# Side-chain substitutions in a minibinder for an SgcJ/EcaC family oxidoreductase

Target, an SgcJ/EcaC family oxidoreductase from Hyphomicrobiales: MPGDKHKTDEMAIRRLDEEWGKAATAKDLEAVVSFYAPDGSLVWPGAPASHGTQHIRASWKEMMDTTPGLNLRFTPERIVISDDASLASDFGKVEFGHEVKGKPVMDIAKYVVVWRKEKGSWKVLYDSYNVNS

Starting minibinder, 91 residues: SIRALERRLERLKELLYNNKLSDEEMERMMRELDRLREEFEDEGAPALVFIQVRMLRMDVRNELEDQRAERRGGEPSSSVEERKADRRARR

The target site combines a largely hydrophobic patch (W44, P45, M63, F96), a loop continuing through G46–H51, and a helix carrying H55, E62 and T66. The binder's third helix lies across the patch and that helix, while its fourth meets the loop and target H55. All structures and binding effects described here are computed predictions, not laboratory measurements.

Each variant is built on and compared with the baseline, the best design so far.

## Variant 1: M55F

What happens when a methionine in the binder's third helix becomes phenylalanine?

Result: The predicted effect is negative. M55 rests against target W44, A47 and E62, whereas the variant has no reliable modelled placement. A rigid ring may be harder to accommodate than flexible methionine in this starting design.

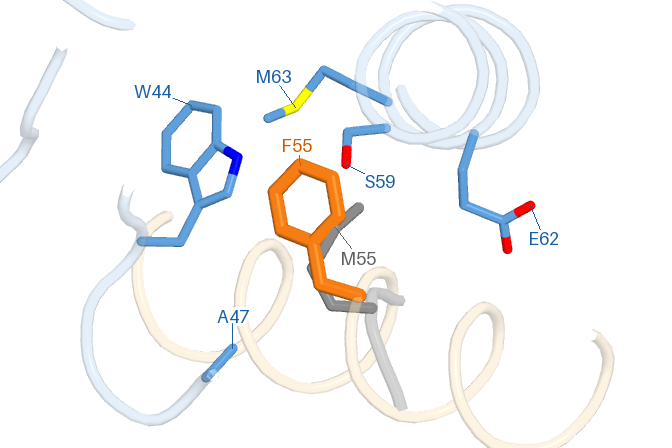
M55F near target W44, A47 and M63, with the old side chain gray, the new one orange and target residues blue. These views use one predicted model apiece and draw its polar contacts as dashes; the text counts only contacts that most of the models share.

## Variant 2: E41D+Q52L+R61N

How do these three substitutions in the second and third helices fare?

Result: The calculation disfavors them. In the baseline, binder E41 touches target V100, binder Q52 touches target G46, and binder R61 forms a salt bridge with target E62. The variant's position is uncertain, and no single substitution can be blamed.

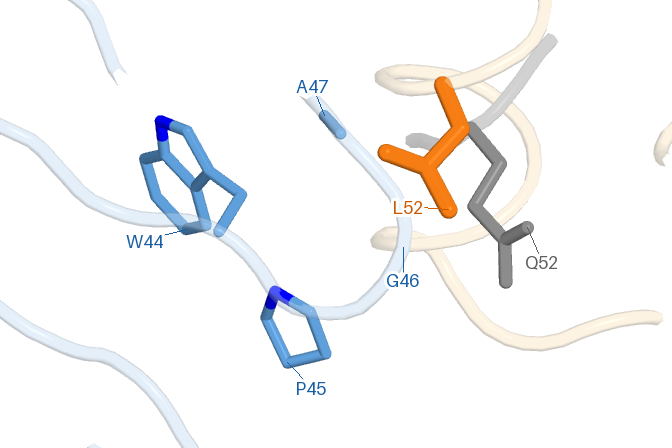
Q52L beside target W44, P45, G46 and A47.

## Variant 3: M55R+E82R+D86E

What follows from introducing two arginines and a longer acidic side chain?

Result: The modelled interaction gets weaker, with no dependable bound arrangement. Plausibly, M55R puts charge beside nonpolar target W44 and A47, or E82R disrupts a hydrogen bond to target H55. Binder D86 only grazes target A49 beforehand.

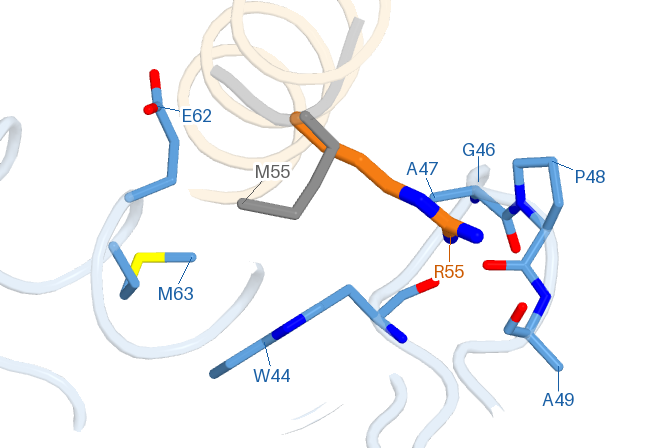
M55R, overlaid on the baseline's pose, near target W44, A47 and E62.

## Variant 4: D42E+R83Q+R90Q

What if an aspartate lengthens and two fourth-helix arginines become glutamine?

Result: This set is disfavored by the calculation. Binder D42 originally pairs with target K101, binder R83 hydrogen-bonds to target S50 and the P48 backbone, and binder R90 has no lasting contact. Disturbing the first two could matter, but the new contacts cannot be established.

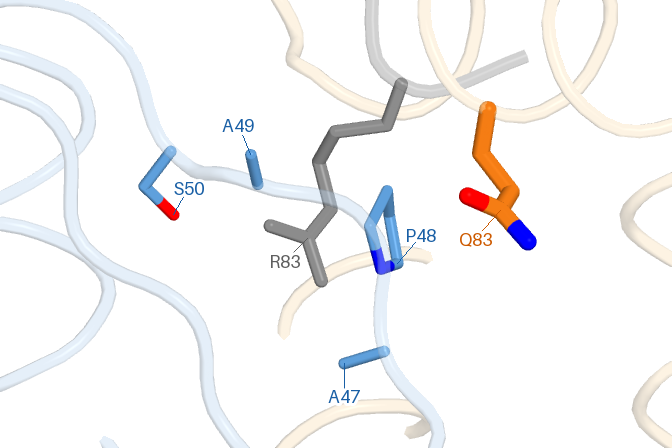
R83Q beside target P48, A49 and S50.

## Variant 5: R61H+S79N+R83A

How does the design respond to replacing two arginines and a loop serine?

Result: Predicted binding weakens, and the binder has no clear placement. Alanine cannot reproduce the side-chain hydrogen bonds of binder R83. The other substitutions alter partners of target E62 and H55, however, so the cause remains open.

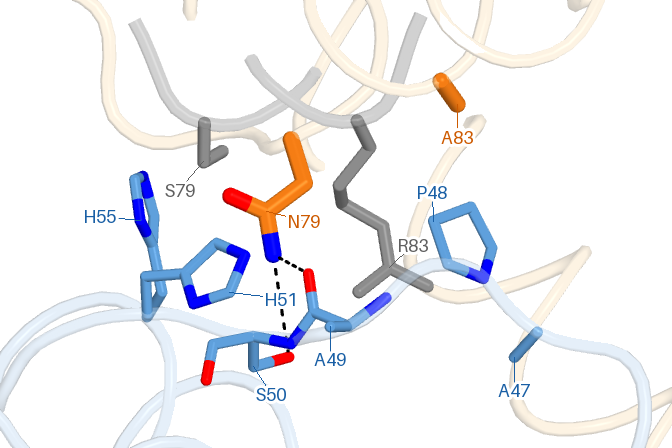
S79N and R83A near target P48, S50 and H55.

## Variant 6: M58R

What does arginine do at binder position 58, facing the target helix?

Result: Its predicted effect is negative. M58 lies against target A58, S59 and E62. Although the variant's geometry is unresolved, the outcome suggests that methionine's packing is worth more than a possible charge pair with target E62.

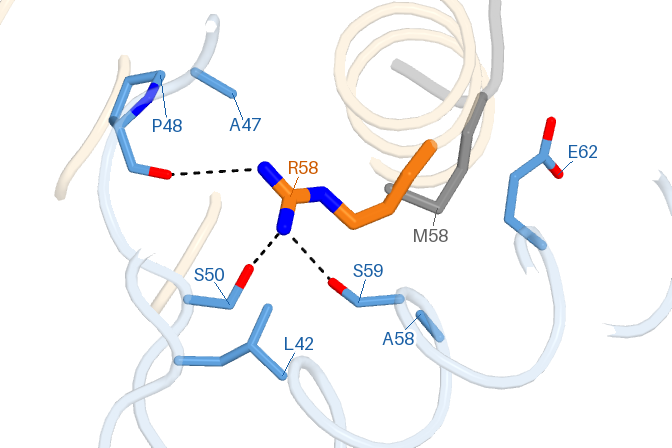
M58R with target A58, S59 and E62 among the surrounding residues.

## Variant 7: E41Q

Does it matter if this second-helix glutamate becomes a neutral amide?

Result: The calculation disfavors the substitution, leaving the starting design as baseline. E41 contacts target V100, which a similarly sized glutamine might also do. The variant cannot be placed reliably, and the contacts offer no explanation.

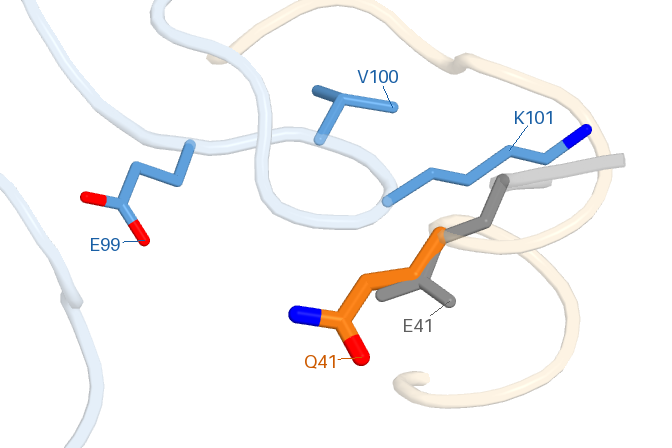
E41Q near target E99, V100 and K101.

## Variant 8: R54S

What happens when a long third-helix arginine gives way to serine?

Result: The modelled interaction gets much stronger, and R54S enters the baseline. R54 packs against and hydrogen-bonds to target T66 and T67, while S54 keeps only a hydrogen bond to T66. Elsewhere, binder R83 gains a hydrogen bond to the target A49 backbone. A small polar group may let the helix seat more comfortably than bulky arginine does, despite touching less of the target.

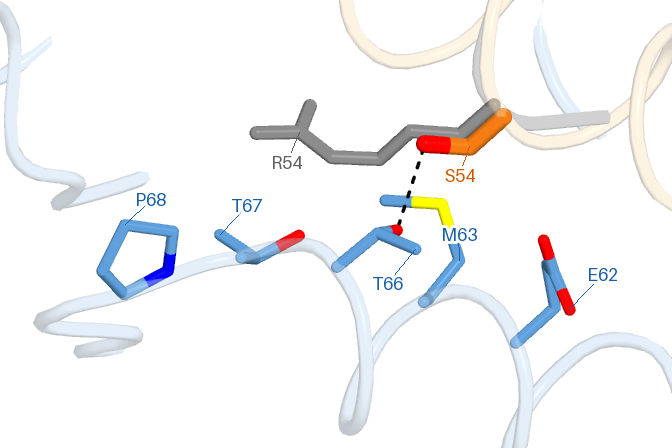
R54S beside target M63, T66 and T67.

## Variant 9: I51M

How does methionine compare with isoleucine against the hydrophobic patch?

Result: The predicted effect is strongly negative. Both side chains contact target W44, M63, F96 and Y129, but methionine loses target P45. That difference seems small for such a penalty, so isoleucine's compact, branched shape may matter more than any one contact.

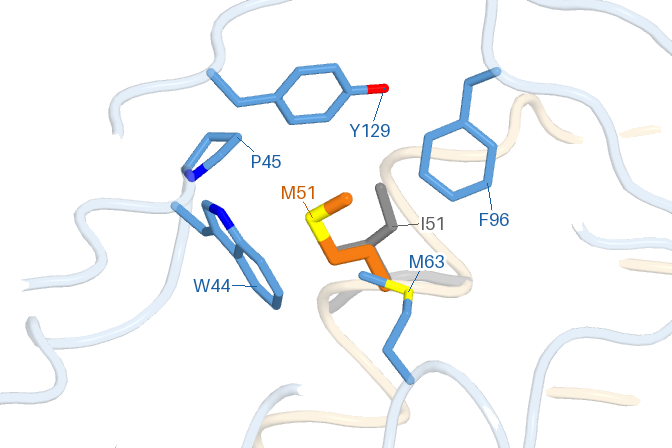
I51M among target W44, P45, M63, F96 and Y129.

## Variant 10: D59N+E82H+R83L

What comes of replacing three charged binder residues near the target loop?

Result: The variant is heavily disfavored by the calculation and lacks a trustworthy bound position. Binder D59 and E82 only brush the target in this baseline, while binder R83 hydrogen-bonds to target S50 and the backbones of P48 and A49. Leucine cannot make those bonds, so R83L is a likely contributor, though it is not isolated.

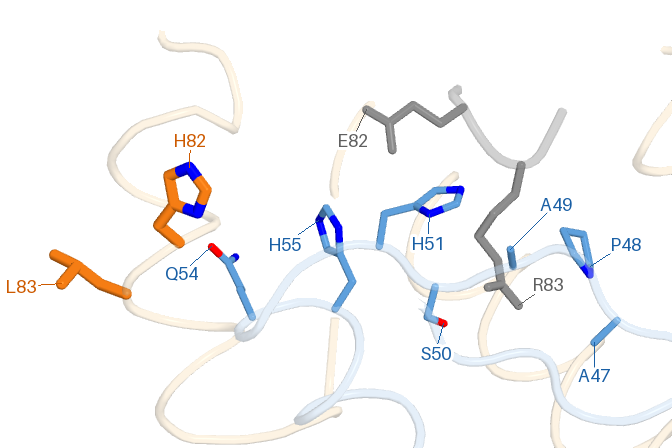
R83L and E82H, overlaid on the baseline's pose, near target P48, A49, S50 and H55.

## Variant 11: M55F

How does phenylalanine at binder position 55 fare with R54S present?

Result: The calculation favors it, and it is carried forward. F55 retains methionine's contacts with target W44, A47, S59 and M63 and drops E62. Binder L48 gains a backbone hydrogen bond to target W44, binder Q52 bonds to the target P45 backbone, and binder I51 loses target P45 and Y129.

An aromatic ring plausibly suits these mostly nonpolar neighbors. Since only R54S distinguishes this design from variant 1, the predicted benefit depends on the adjacent binder residue.

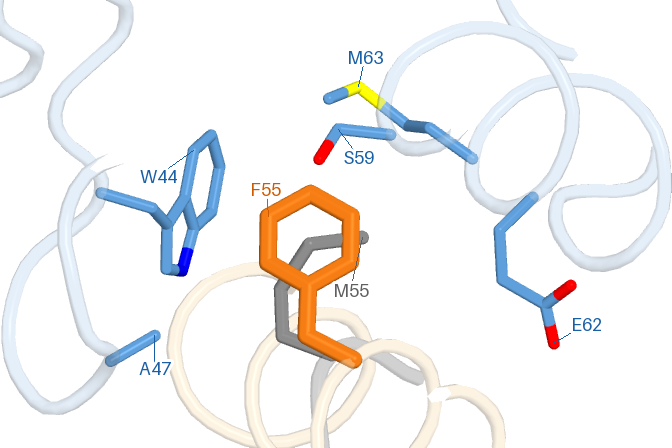
M55F among target W44, A47, S59, E62 and M63.

## Variant 12: R61K

What is the effect of exchanging one positive side chain for another in the third helix?

Result: The modelled interaction gets much weaker. Arginine's salt bridge to target E62 disappears, and lysine finds no stable partner. Binder L48 also loses its backbone hydrogen bond to target W44, and binder Q52 its packing against target P45. These wider losses may reflect a shift in how the helix sits.

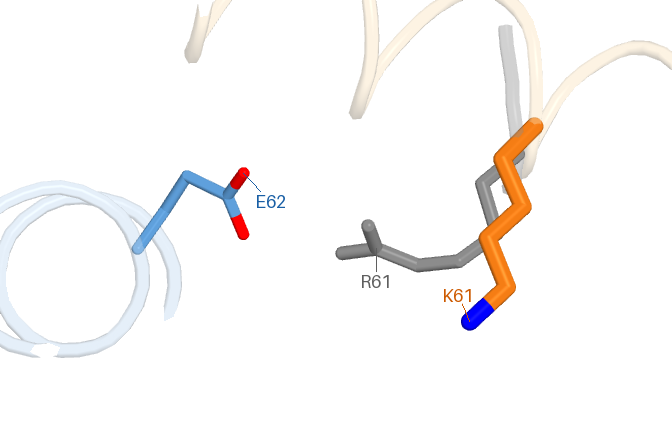
R61K and target E62.

## Variant 13: S79G+R87W+R90S

What if a loop serine becomes glycine while two fourth-helix arginines become tryptophan and serine?

Result: The predicted effect is positive, and all three join the baseline. Unlike R87, which has no consistent contact, W87 lies against target A47 and P48. G79 only skims target Q54 and H55, where serine rested against H55, and binder position 90 stays unengaged.

The backbones of binder S77 and S78 gain hydrogen bonds to target Q54, and binder R83 now reaches target H55. Tryptophan's broad ring and glycine's flexibility could both help, but their contributions cannot be separated.

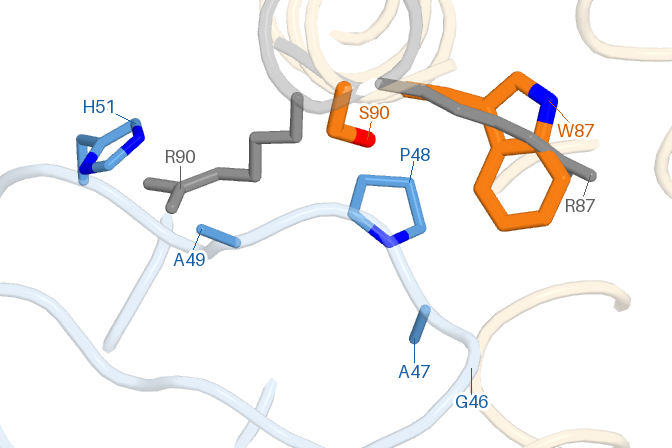
R87W and R90S with target A47, P48 and A49.

## Variant 14: R61E

What does reversing the charge opposite target E62 do?

Result: Predicted binding is about unchanged, so the baseline keeps R61. Glutamate gives up the salt bridge and makes no persistent contact. The bridge therefore appears dispensable here, and its loss alone is unlikely to explain the R61K outcome on the previous baseline.

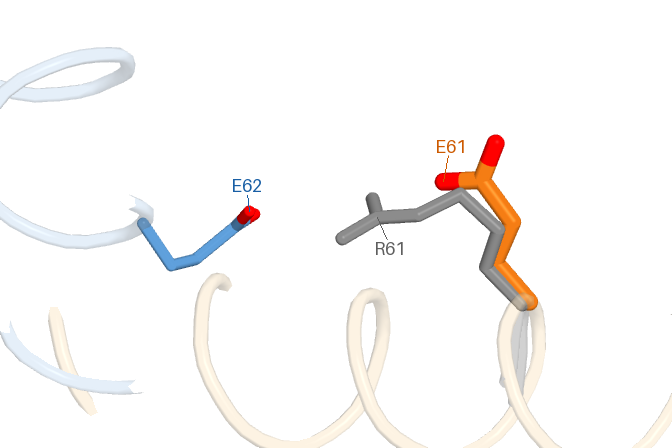
R61E and target E62.

## Variant 15: F50W

How does a larger aromatic ring perform at this third-helix position?

Result: The calculation has no clear preference, and F50 stays. Tryptophan keeps the contact with target H98 and adds target T67, while binder L48 gains packing against target W44, F96 and A109. More contacts do not automatically mean stronger predicted binding.

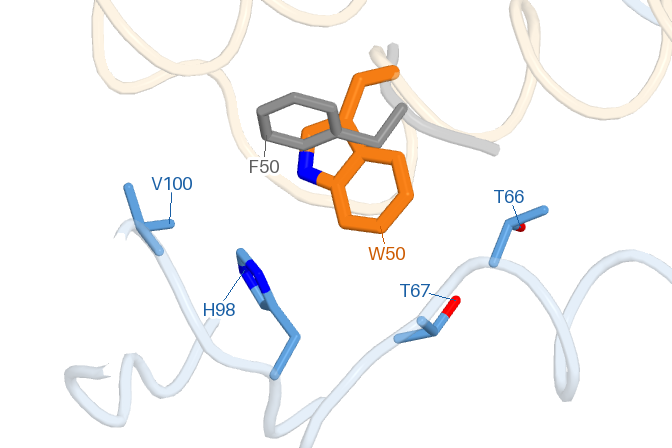
F50W near target T66, T67, H98 and V100.

## Variant 16: D86Q

What changes when this fourth-helix aspartate becomes glutamine?

Result: The predicted effect is roughly neutral, and D86 is retained. Both residues sit against target P48 and A49 and hydrogen-bond to the A49 backbone. Glutamine loses a hydrogen bond to target H51, suggesting that neither this bond nor the negative charge is essential.

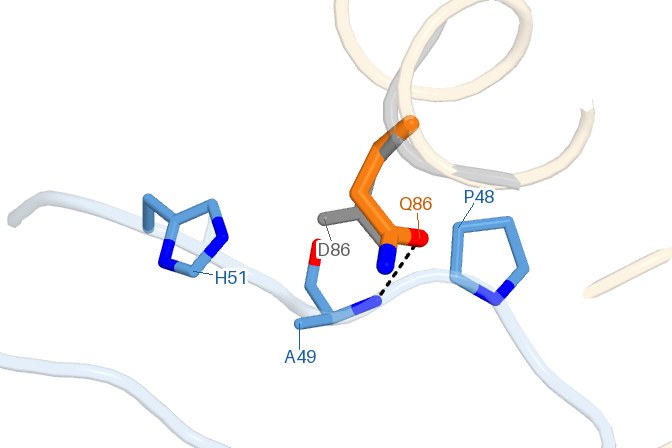
D86Q beside target P48, A49 and H51.

## Variant 17: E41G+L48A+S77E

What happens when two helical side chains shrink and a loop serine becomes glutamate?

Result: The modelled interaction stays about as strong, and the baseline is kept. L48A gives up packing against target P45 and V131, and binder F55 loses target A47. Binder position 41 remains peripheral. Binder positions 48 and 77 still hydrogen-bond through their backbones to target W44 and Q54, respectively, which may explain their tolerance of different side chains.

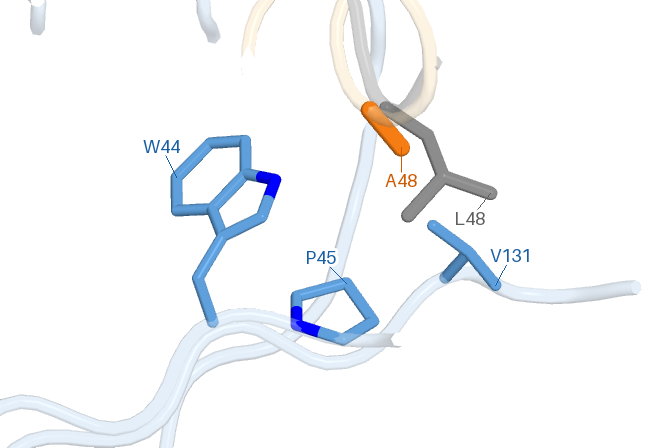
L48A near target W44, P45 and V131.

## Variant 18: M58R

How does arginine at binder position 58 fare now that S54 and F55 are nearby?

Result: It is disfavored by the calculation. Arginine touches target A58 and E62 without forming a salt bridge, and loses methionine's contact with target S59. Despite some new packing nearby, binder F55 loses target A47, and binder S77 and S78 lose their bonds to target Q54. The larger, charged group probably fits this helix face less well.

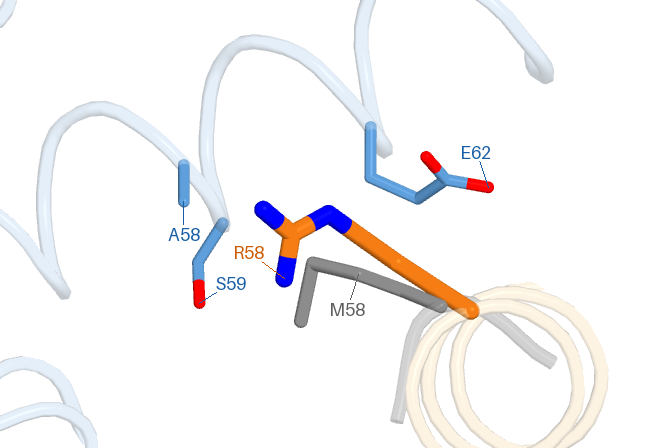
M58R against target A58, S59 and E62.

## Variant 19: D86R

What does a long, positive side chain do in place of aspartate beside the target loop?

Result: The predicted effect is negative. Arginine preserves the hydrogen bond to the target A49 backbone, but loses packing against target P48 and touches target H51 without bonding to it. Binder S78 and R83 also lose contacts with target Q54 and H55, respectively. Because glutamine is tolerated, arginine's bulk or positive charge is the likelier problem.

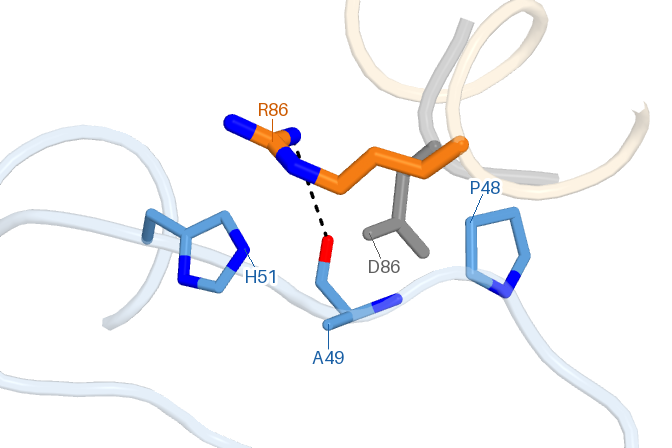
D86R beside target P48, A49 and H51.

## The resulting design

The best design is variant 13, which carries R54S+M55F+S79G+R87W+R90S. The calculation strongly favors it over the start and models its interface with confidence.

Final sequence: SIRALERRLERLKELLYNNKLSDEEMERMMRELDRLREEFEDEGAPALVFIQVSFLRMDVRNELEDQRAERRGGEPSSGVEERKADWRASR

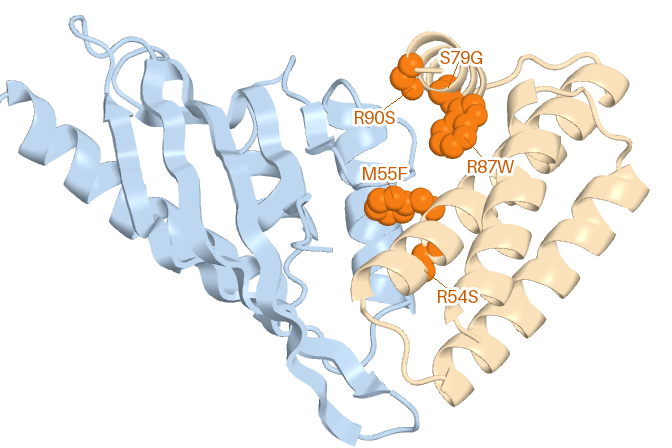
The whole final complex, with the target pale blue, the binder pale orange and side chains that differ from the start as orange spheres.

## What this target wants from a binder

The predictions favor a nonpolar face on the binder's third helix: branched I51 against target W44, M63 and F96, aromatic F55 against target W44 and A47, and uncharged M58 along the target helix. Beside them, they favor small, polar S54 facing target T66. Phenylalanine at binder position 55 helps with this serine present, but not with the original arginine.

Along the target loop, the favored design uses binder Q52, R83 and D86 for hydrogen bonds and binder W87 to cover target A47 and P48. A glycine-containing binder loop offers its backbone to target Q54. Support for binder Q52, G79, R83 and W87 comes only from combined substitutions.

The predictions tolerate F50W, D86Q, R61E and E41G+L48A+S77E without a clear gain. They argue against methionine at binder position 51, lysine at 61, and arginine at 54, 58 or 86. Less directly, they also disfavor arginine at 55 and replacement of binder R83.